The target was a type II secretory pathway component from the Stutzerimonas stutzeri subgroup, possibly a single domain of the full protein.

Target sequence: MTAAVERQAPATLHLQAIFRGAQSARAVLNGQSLRVGDTLADARVLAINTNSVLIERDGQQQTLRLVAPIITPSQVRP

Starting nanobody (VHH) sequence: QVQLVESGGGLVQPGGSLRLSCAASGISIEYHIVGWYRQAPGKQRELVARSTRDGTLDYADSVKGRFTISRDNDKSTVYLQMNSLKPEDTAVYYCNIIIFSEDGDNYRNSWGQGTQVTVSS

Predicted starting complex, target first:
């Protein structure tokens, strides 16, 4: 399947870190530090929570979550 | 039980002004995200203006300098002052609240019914 889009495909956004200061929170998306109200790749940051960020892109709201190690009994095998 | 009722829409000539109001009941708006969206015929709904929980204001590029969102937390009311209106601003305008759970990790949207704004000579 050729996935070339006639419009620029939206970049996949990865939430890499959240930093909480006394005055504001910041989130690192795709290597860039953003505050509430900032835009990256047509996504606007709406809220920065403890372990997640709410964004809106093209009228669609999405929660991005910090990547954490996932250890489950069924997946703990070499 | 959150209800949002918009008012203030109407027909106006280019260059005119309108002030939209959105009365919220069943919720205090102080700790939530409030905003205005619009949808013109044949187009997708788009953000017009938003006020976040920390008071950051976001505007669509097409309305910056002409539209102003504000809120009156005591009256649980959100406003959109629209100046220098253009035919391209013709749309149904919707009030929105993004309501967060106490932990902030869950959210839901509440929407008004919409109010028509028509800018035509």
């Amino acid at each position: 399947m050729t996935a070339a889009v006639e419009r620029q495909a939206p970049a996949t956004l990865h939430l890499q870190a959240i930093f909480r200061g006394a005055q504001s929170a910041r989130a690192v998306l795709n290597g860039q530090s953003l505050r509430v109200g900032d835009t990256l790749a047509d996504a606007r940051v709406l809220a920065i929570n403890t372990n997640s960020v709410l964004i809106e892109r093209d009228g669609q709201q999405q929660t991005l979550r910090l990547v954490a190690p996932i250890i489950t009994p069924s997946q703990v095998r070499p | 039980q959150v209800q949002l009722v918009e008012s203030g829409g109407g027909l106006v000539q280019p260059g005119g002004s309108l002030r939209l109001s959105c009365a919220a009941s069943g919720i205090s708006i102080e700790y939530h995200i409030v905003g205005w969206y619009r949808q013109a015929p044949g187009k997708q709904r788009e953000l017009v203006a938003r006020s976040t929980r920390d008071g950051t204001l976001d505007y669509a590029d097409s309305v910056k300098g002409r539209f102003t969102i504000s809120r009156d937390n005591d009256k649980s009311t959100v406003y959109l002052q629209m100046n220098s209106l253009k035919p391209e601003d013709t749309a149904v305008y919707y009030c929105n609240i993004i309501i967060f759970s106490e932990d902030g990790d869950n959210y839901r949207n509440s929407w008004g019914q919409g109010t028509q704004v028509t800018v035509s000579s």

The site lay mostly on β-strands, where the target's hydrophobic Leu46, Ala47 and Leu54 sat among its polar Arg44, Ser52, Glu56, Gln61 and Arg65. Target loops added Val36 and Asn49. Residues were numbered sequentially along each chain, without an antibody numbering scheme. All structures and binding effects described here came from computation, and none was measured. Each candidate was built on and compared with the current lead, initially the starting nanobody.

## Candidate 1

The change p.Gly104Ala added a methyl group in CDR3, where the glycine backbone hydrogen-bonded to target Asn49. The predicted effect was negative. The variant could not be placed reliably on the target. Glycine may have allowed a backbone conformation or a close approach that even a small side chain hindered.

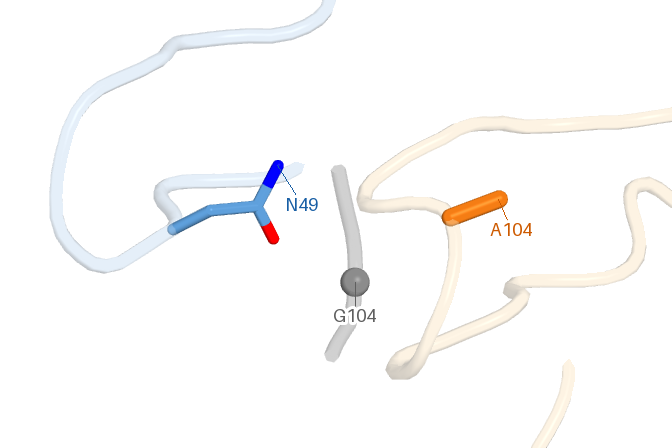
The change p.Gly104Ala is overlaid beside target Asn49, with the old residue in gray, the new side chain in orange and target residues in blue. Throughout, dashed lines are the polar contacts of just the one model drawn; the discussion ignores those that don't recur across predictions.

## Candidate 2

In CDR2, p.Arg53Ile replaced an arginine that hydrogen-bonded to target Asn49. This had a negative predicted effect, and no dependable binding mode emerged. The short, nonpolar isoleucine side chain has no hydrogen-bond donor, so it probably suited the target's amide less well.

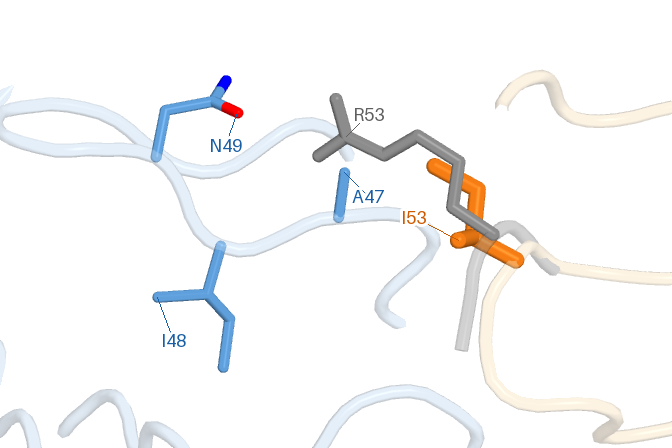
The change p.Arg53Ile is shown with target Ala47, Ile48 and Asn49.

## Candidate 3

The pair p.Thr52Ala + p.Asp54Leu altered CDR2, where Thr52 rested against target Val36 and Asp54 only grazed it. Together, their predicted effect was negative. The complex was too uncertain for new contacts to be assigned. Shortening Thr52 may have removed useful packing, although the leucine could equally have been responsible.

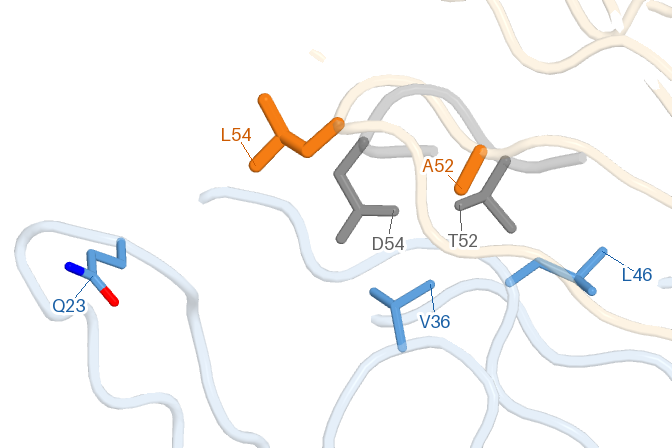
The changes p.Thr52Ala + p.Asp54Leu are shown with target Gln23, Val36 and Leu46.

## Candidate 4

With p.Thr56Val, a methyl replaced the hydroxyl of a CDR2 threonine that lay against target Val36. The predicted effect was positive, and the candidate became the current lead. Val56 kept the same partner. Because valine and threonine are nearly identical in shape, the gain probably came from presenting a wholly nonpolar surface to the target valine.

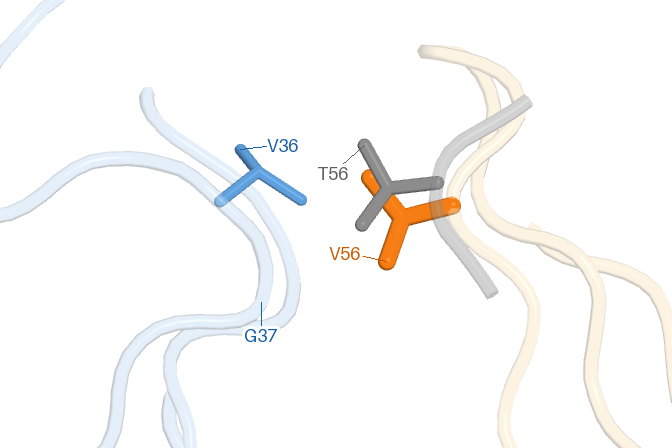
The change p.Thr56Val is shown with target Val36 and Gly37.

## Candidate 5

This candidate carried p.Thr52Ser + p.Arg53Tyr. In the current lead, Thr52 touched target Val36, while Arg53 hydrogen-bonded to target Asn49 and the backbone of target Ile48. A strongly negative effect was predicted, with no reliable placement of the nanobody. Serine lacks threonine's methyl and tyrosine lacks arginine's flexible, charged arm, so either loss may have mattered.

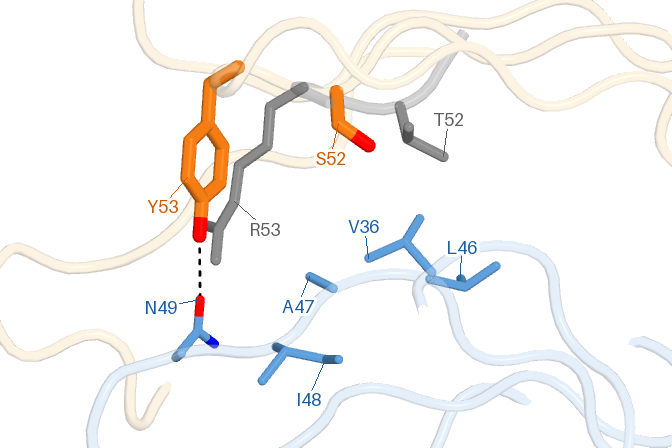
The changes p.Thr52Ser + p.Arg53Tyr are shown with target Val36, Leu46, Ile48 and Asn49.

## Candidate 6

The changes p.Thr52Ile + p.Gly104Tyr enlarged both the threonine against target Val36 and the glycine bonded to target Asn49. Their predicted effect was strongly negative.

Ile52 lay against target Leu46 instead, and Tyr104 found no consistent partner. Binder Tyr107 gained contact with target Ala47, but binder Arg53, Val56 and Phe100 lost their contacts with target Asn49, Val36 and Leu54, respectively. Added bulk at either position may have disturbed the fit of both loops.

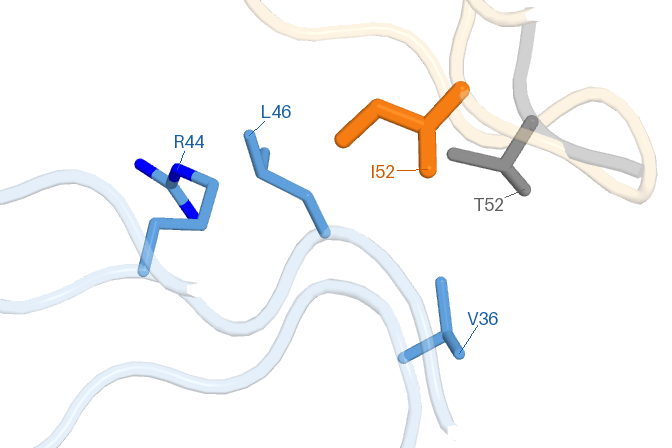
The change p.Thr52Ile is shown with target Val36, Arg44 and Leu46.

## Candidate 7

In p.Arg50Leu + p.Val56Ile, the CDR2 arginine had packed against target Leu46 and formed a salt bridge with target Glu56, while the valine had touched target Val36. The predicted effect proved strongly negative, and the binding mode was unresolved. Leucine cannot pair with a carboxylate, making the salt bridge a plausible loss, though crowding by isoleucine was not excluded.

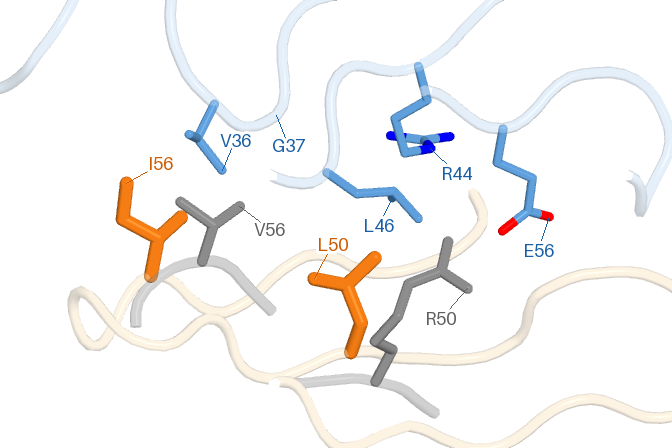
The changes p.Arg50Leu + p.Val56Ile are shown with target Val36, Arg44, Leu46 and Glu56.

## Candidate 8

Next came p.Ile33Leu + p.Asn106Gly. Ile33 in CDR1 sat against target Leu46, and Asn106 in CDR3 hydrogen-bonded to target Arg65 in the current lead. For this pair the predicted effect was negative. Leu33 still reached target Leu46, whereas Gly106 made no lasting contact. The missing hydrogen bond, a looser loop or leucine's different branching could each have contributed.

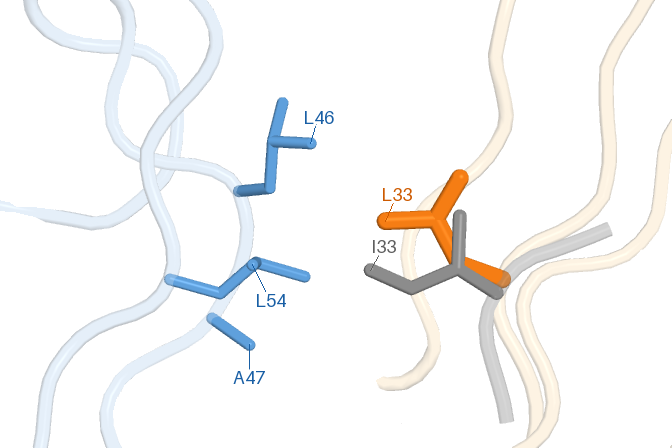
The change p.Ile33Leu is shown with target Leu46, Ala47 and Leu54.

## Candidate 9

The pair p.Asp105Ser + p.Asn109Asp moved a negative charge along CDR3. Asp105 had hydrogen-bonded to target Ser52 and, through its backbone, to target Arg65, while Asn109 had bonded to target Gln61. The result was a large negative predicted effect, without a trustworthy model of the complex. Serine may have supported the loop's shape poorly, or Asp109 may have lacked a needed hydrogen-bond donor.

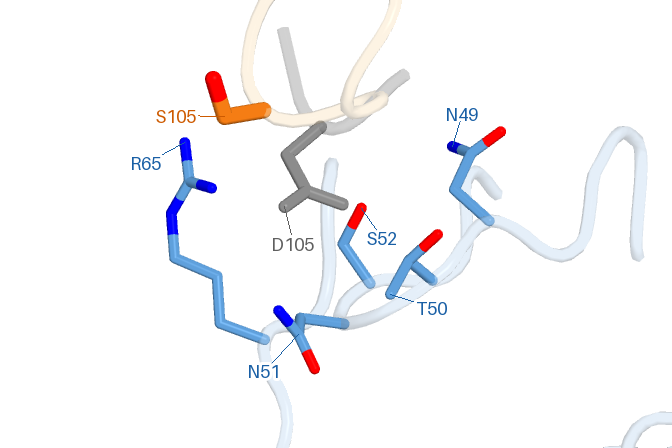
The change p.Asp105Ser is shown with target Asn49, Asn51, Ser52 and Arg65.

## Candidate 10

Both changes in p.Asp54Glu + p.Glu102Asp conserved charge. Asp54 packed against target Val36 in the current lead, whereas Glu102 in CDR3 had no regular partner. A positive effect was predicted, and both changes were carried forward. Glu54 still touched target Val36, and Asp102 remained without a stable contact. Glutamate's extra methylene may have improved packing, but the similar contacts did not explain the gain or assign it to either change.

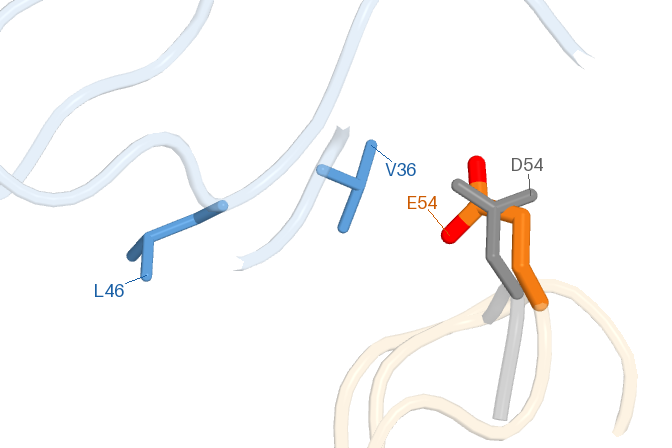
The change p.Asp54Glu is shown with target Val36 and Leu46.

## Candidate 11

The single change p.Asp105Ile put a branched hydrocarbon in place of the aspartate bonded to target Ser52 and Arg65. Its predicted effect was strongly negative.

The nanobody shifted, and Ile105 met target Arg20 through packing and a backbone hydrogen bond. Binder framework residue Tyr37 gained contacts with target Glu56 and Gln61, but binder Thr52 and Glu54 left target Val36, and binder Arg53 lost target Asn49. Isoleucine was probably a poor fit for the loop's original position on this polar patch.

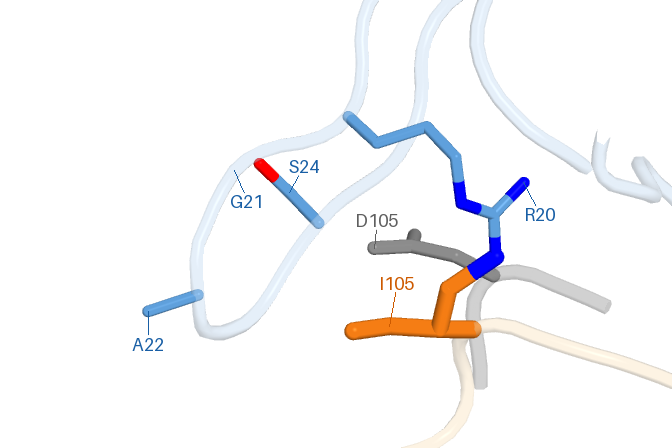
The change p.Asp105Ile is shown with target Arg20, Gly21, Ala22 and Ser24.

## Candidate 12

In CDR3, p.Phe100Asp + p.Asp105Thr replaced the ring covering target Ala47 and Leu54 and the aspartate bonded to target Ser52 and Arg65. The combined predicted effect was negative. Asp100 hydrogen-bonded to target Asn49, while binder Gly104 lost its bond to that residue. Thr105 kept only the backbone bond to target Arg65. Trading hydrophobic cover for a charge was a likely cost, though its share was not isolated.

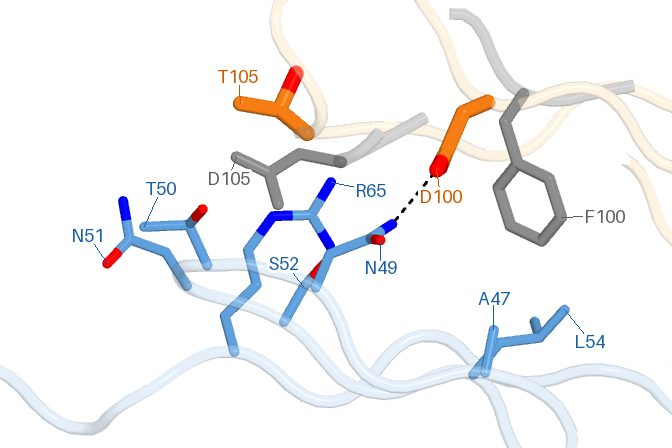
The changes p.Phe100Asp + p.Asp105Thr are shown with target Ala47, Asn49, Ser52, Leu54 and Arg65.

## Candidate 13

The changes p.Leu57Thr + p.Ile98Leu involved a CDR2 leucine without a consistent target contact and a CDR3 isoleucine resting on target Leu54. Here the predicted effect was positive, and the candidate became the current lead. Thr57 likewise had no regular partner, while Leu98 packed against both target Leu54 and Gln61. Leucine's more distant branch point may have spanned these residues better, although an indirect benefit from Thr57 remained possible.

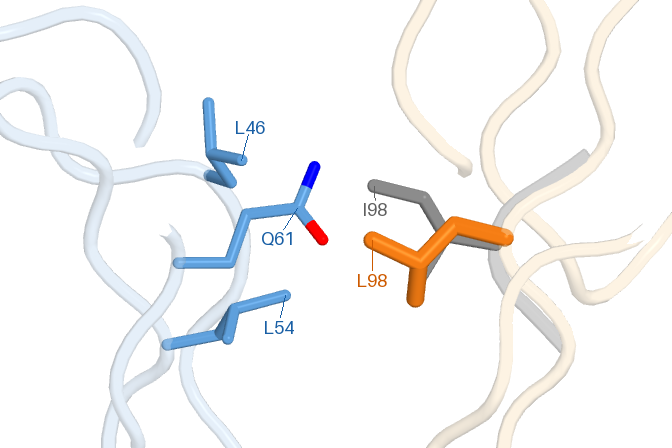
The change p.Ile98Leu is shown with target Leu46, Leu54 and Gln61.

## Candidate 14

The pair p.Gly104Val + p.Asp105Ser altered adjacent CDR3 residues, the glycine bonded to target Asn49 and the aspartate bonded to target Ser52 and Arg65. A large negative effect was predicted, and the nanobody's position was uncertain. This agreed with the idea that position 104 tolerated side chains poorly, though Ser105 had also appeared in an unfavorable pair.

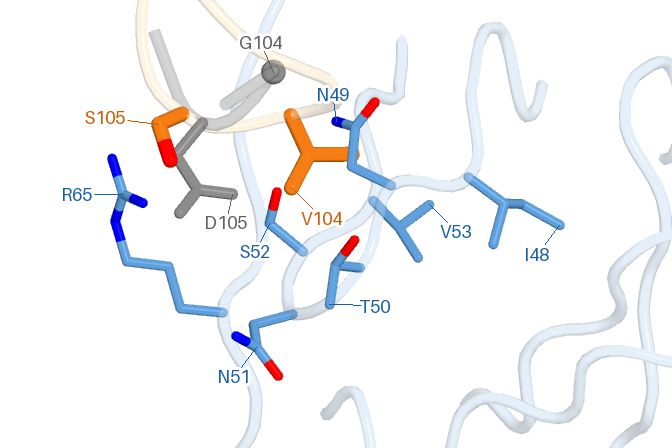
The changes p.Gly104Val + p.Asp105Ser are overlaid beside target Asn49, Ser52 and Arg65.

## Candidate 15

With p.Tyr31Asp + p.Asp105Pro, a CDR1 tyrosine lacking any persistent contact was replaced along with the aspartate bonded to target Ser52 and Arg65. The predicted effect was essentially neutral, and the current lead was kept.

Asp31 also had no consistent partner. Pro105 packed against target Arg65 and formed a backbone hydrogen bond to target Thr63. Charge at position 105 therefore seemed dispensable, perhaps because proline's ring held a suitable loop shape and supplied substitute contacts.

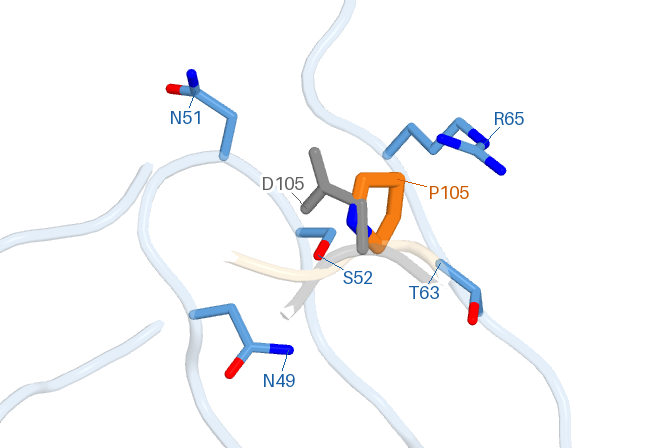
The change p.Asp105Pro is shown with target Ser52, Thr63 and Arg65.

## Candidate 16

The changes p.Arg53Phe + p.Gly104Asn replaced both binder residues that hydrogen-bonded to target Asn49. Their predicted effect was strongly negative, and no credible binding mode was obtained. Phenylalanine has no side-chain donor, and asparagine added bulk where alanine alone had been unfavorable, so both approaches to target Asn49 may have suffered.

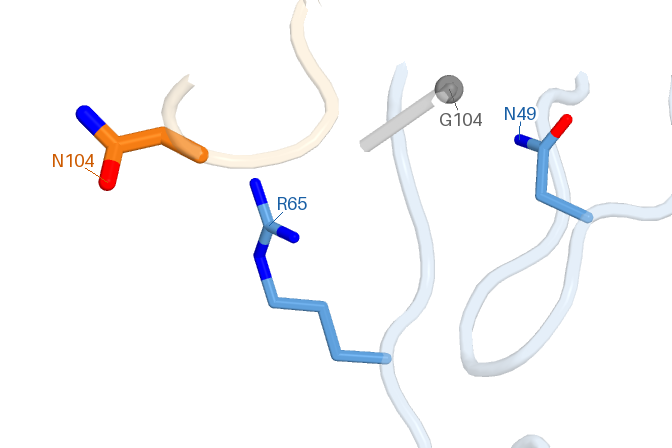
The change p.Gly104Asn is overlaid beside target Asn49 and Arg65.

## Candidate 17

In p.Phe100Ile + p.Asp105Pro, the phenylalanine had covered target Ala47 and Leu54, and the aspartate had bonded to target Ser52 and Arg65. Little net effect was predicted, so neither change was retained. Ile100 only brushed target Ala47, Asn49 and Leu54. Pro105 packed against target Thr63 and Arg65, with a backbone hydrogen bond to the former. A smaller hydrophobic residue thus appeared acceptable at position 100, at least alongside this proline.

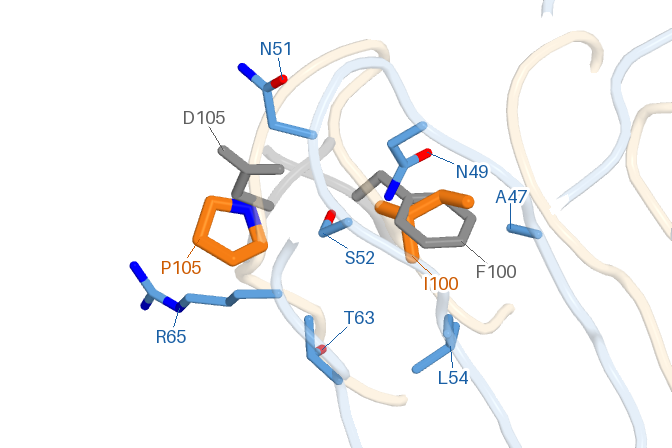
The changes p.Phe100Ile + p.Asp105Pro are shown with target Ala47, Leu54, Thr63 and Arg65.

## Candidate 18

The pair p.Glu54Tyr + p.Asp58Asn removed acidic residues from CDR2. Glu54 had touched target Val36, and Asp58 had packed against target Arg44 and formed a salt bridge with it. The predicted effect was negative and large.

Both new residues kept their packing partners, but neutral Asn58 could not maintain the salt bridge. That loss may also have left repulsion between target Arg44 and the nearby binder Arg50 less well offset. A contribution from the bulky tyrosine could not be ruled out.

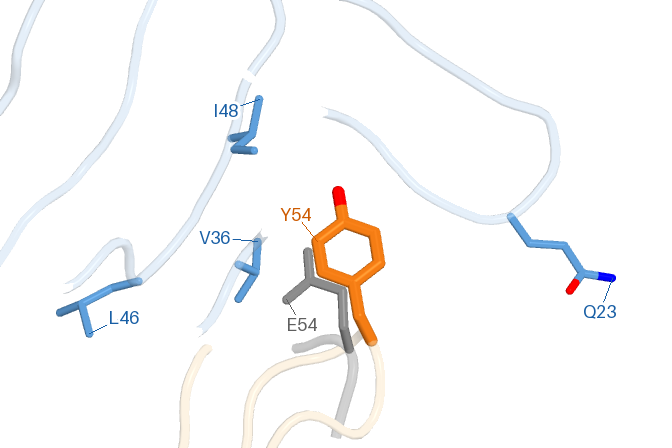
The change p.Glu54Tyr is shown with target Gln23, Val36, Leu46 and Ile48.

## Overall design and target preferences

The best design was candidate 13, which carried p.Asp54Glu + p.Thr56Val + p.Leu57Thr + p.Ile98Leu + p.Glu102Asp. Relative to the starting nanobody, the predicted effect was strongly positive, although the modelled interface was only moderately certain.

Final sequence: QVQLVESGGGLVQPGGSLRLSCAASGISIEYHIVGWYRQAPGKQRELVARSTREGVTDYADSVKGRFTISRDNDKSTVYLQMNSLKPEDTAVYYCNILIFSDDGDNYRNSWGQGTQVTVSS

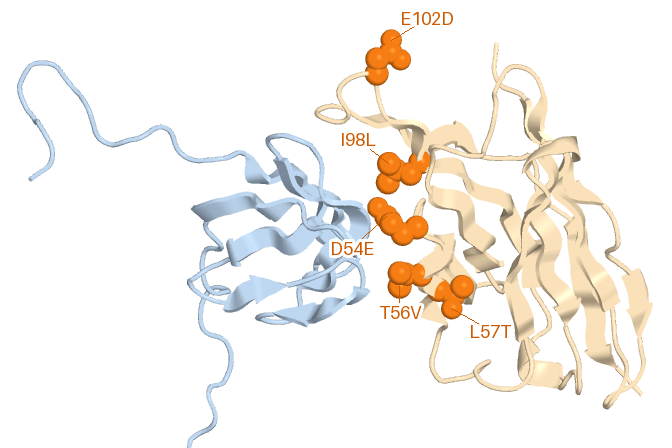
The final complex is shown with the target in pale blue, the binder in pale orange and the side chains that differ from the start as orange spheres.

The predictions favored modest refinements of packing. Target Val36 was met by binder Thr52, Glu54 and Val56, and the valine was the only gain traced to a single change. Target Leu46, Ala47 and Leu54 suited hydrophobic side chains, supplied by binder Ile33, Leu98, Phe100 and Tyr107, with isoleucine tolerated at position 100 alongside Pro105.

Around this patch, the models favored complementary polar groups: binder Arg50 opposite target Glu56, Asp58 opposite target Arg44 and Asn109 beside target Gln61, although each was replaced only together with another residue. Target Asn49 was best served by Arg53 and the backbone of Gly104. Near target Ser52, Thr63 and Arg65, binder position 105 accepted aspartate or proline.

The predictions argued against any of the side chains tried at binder position 104, hydrophobic or aromatic replacements for Arg53, and isoleucine at position 105. Combinations that resized Thr52, put a charge at position 100 or removed either salt bridge were also disfavored.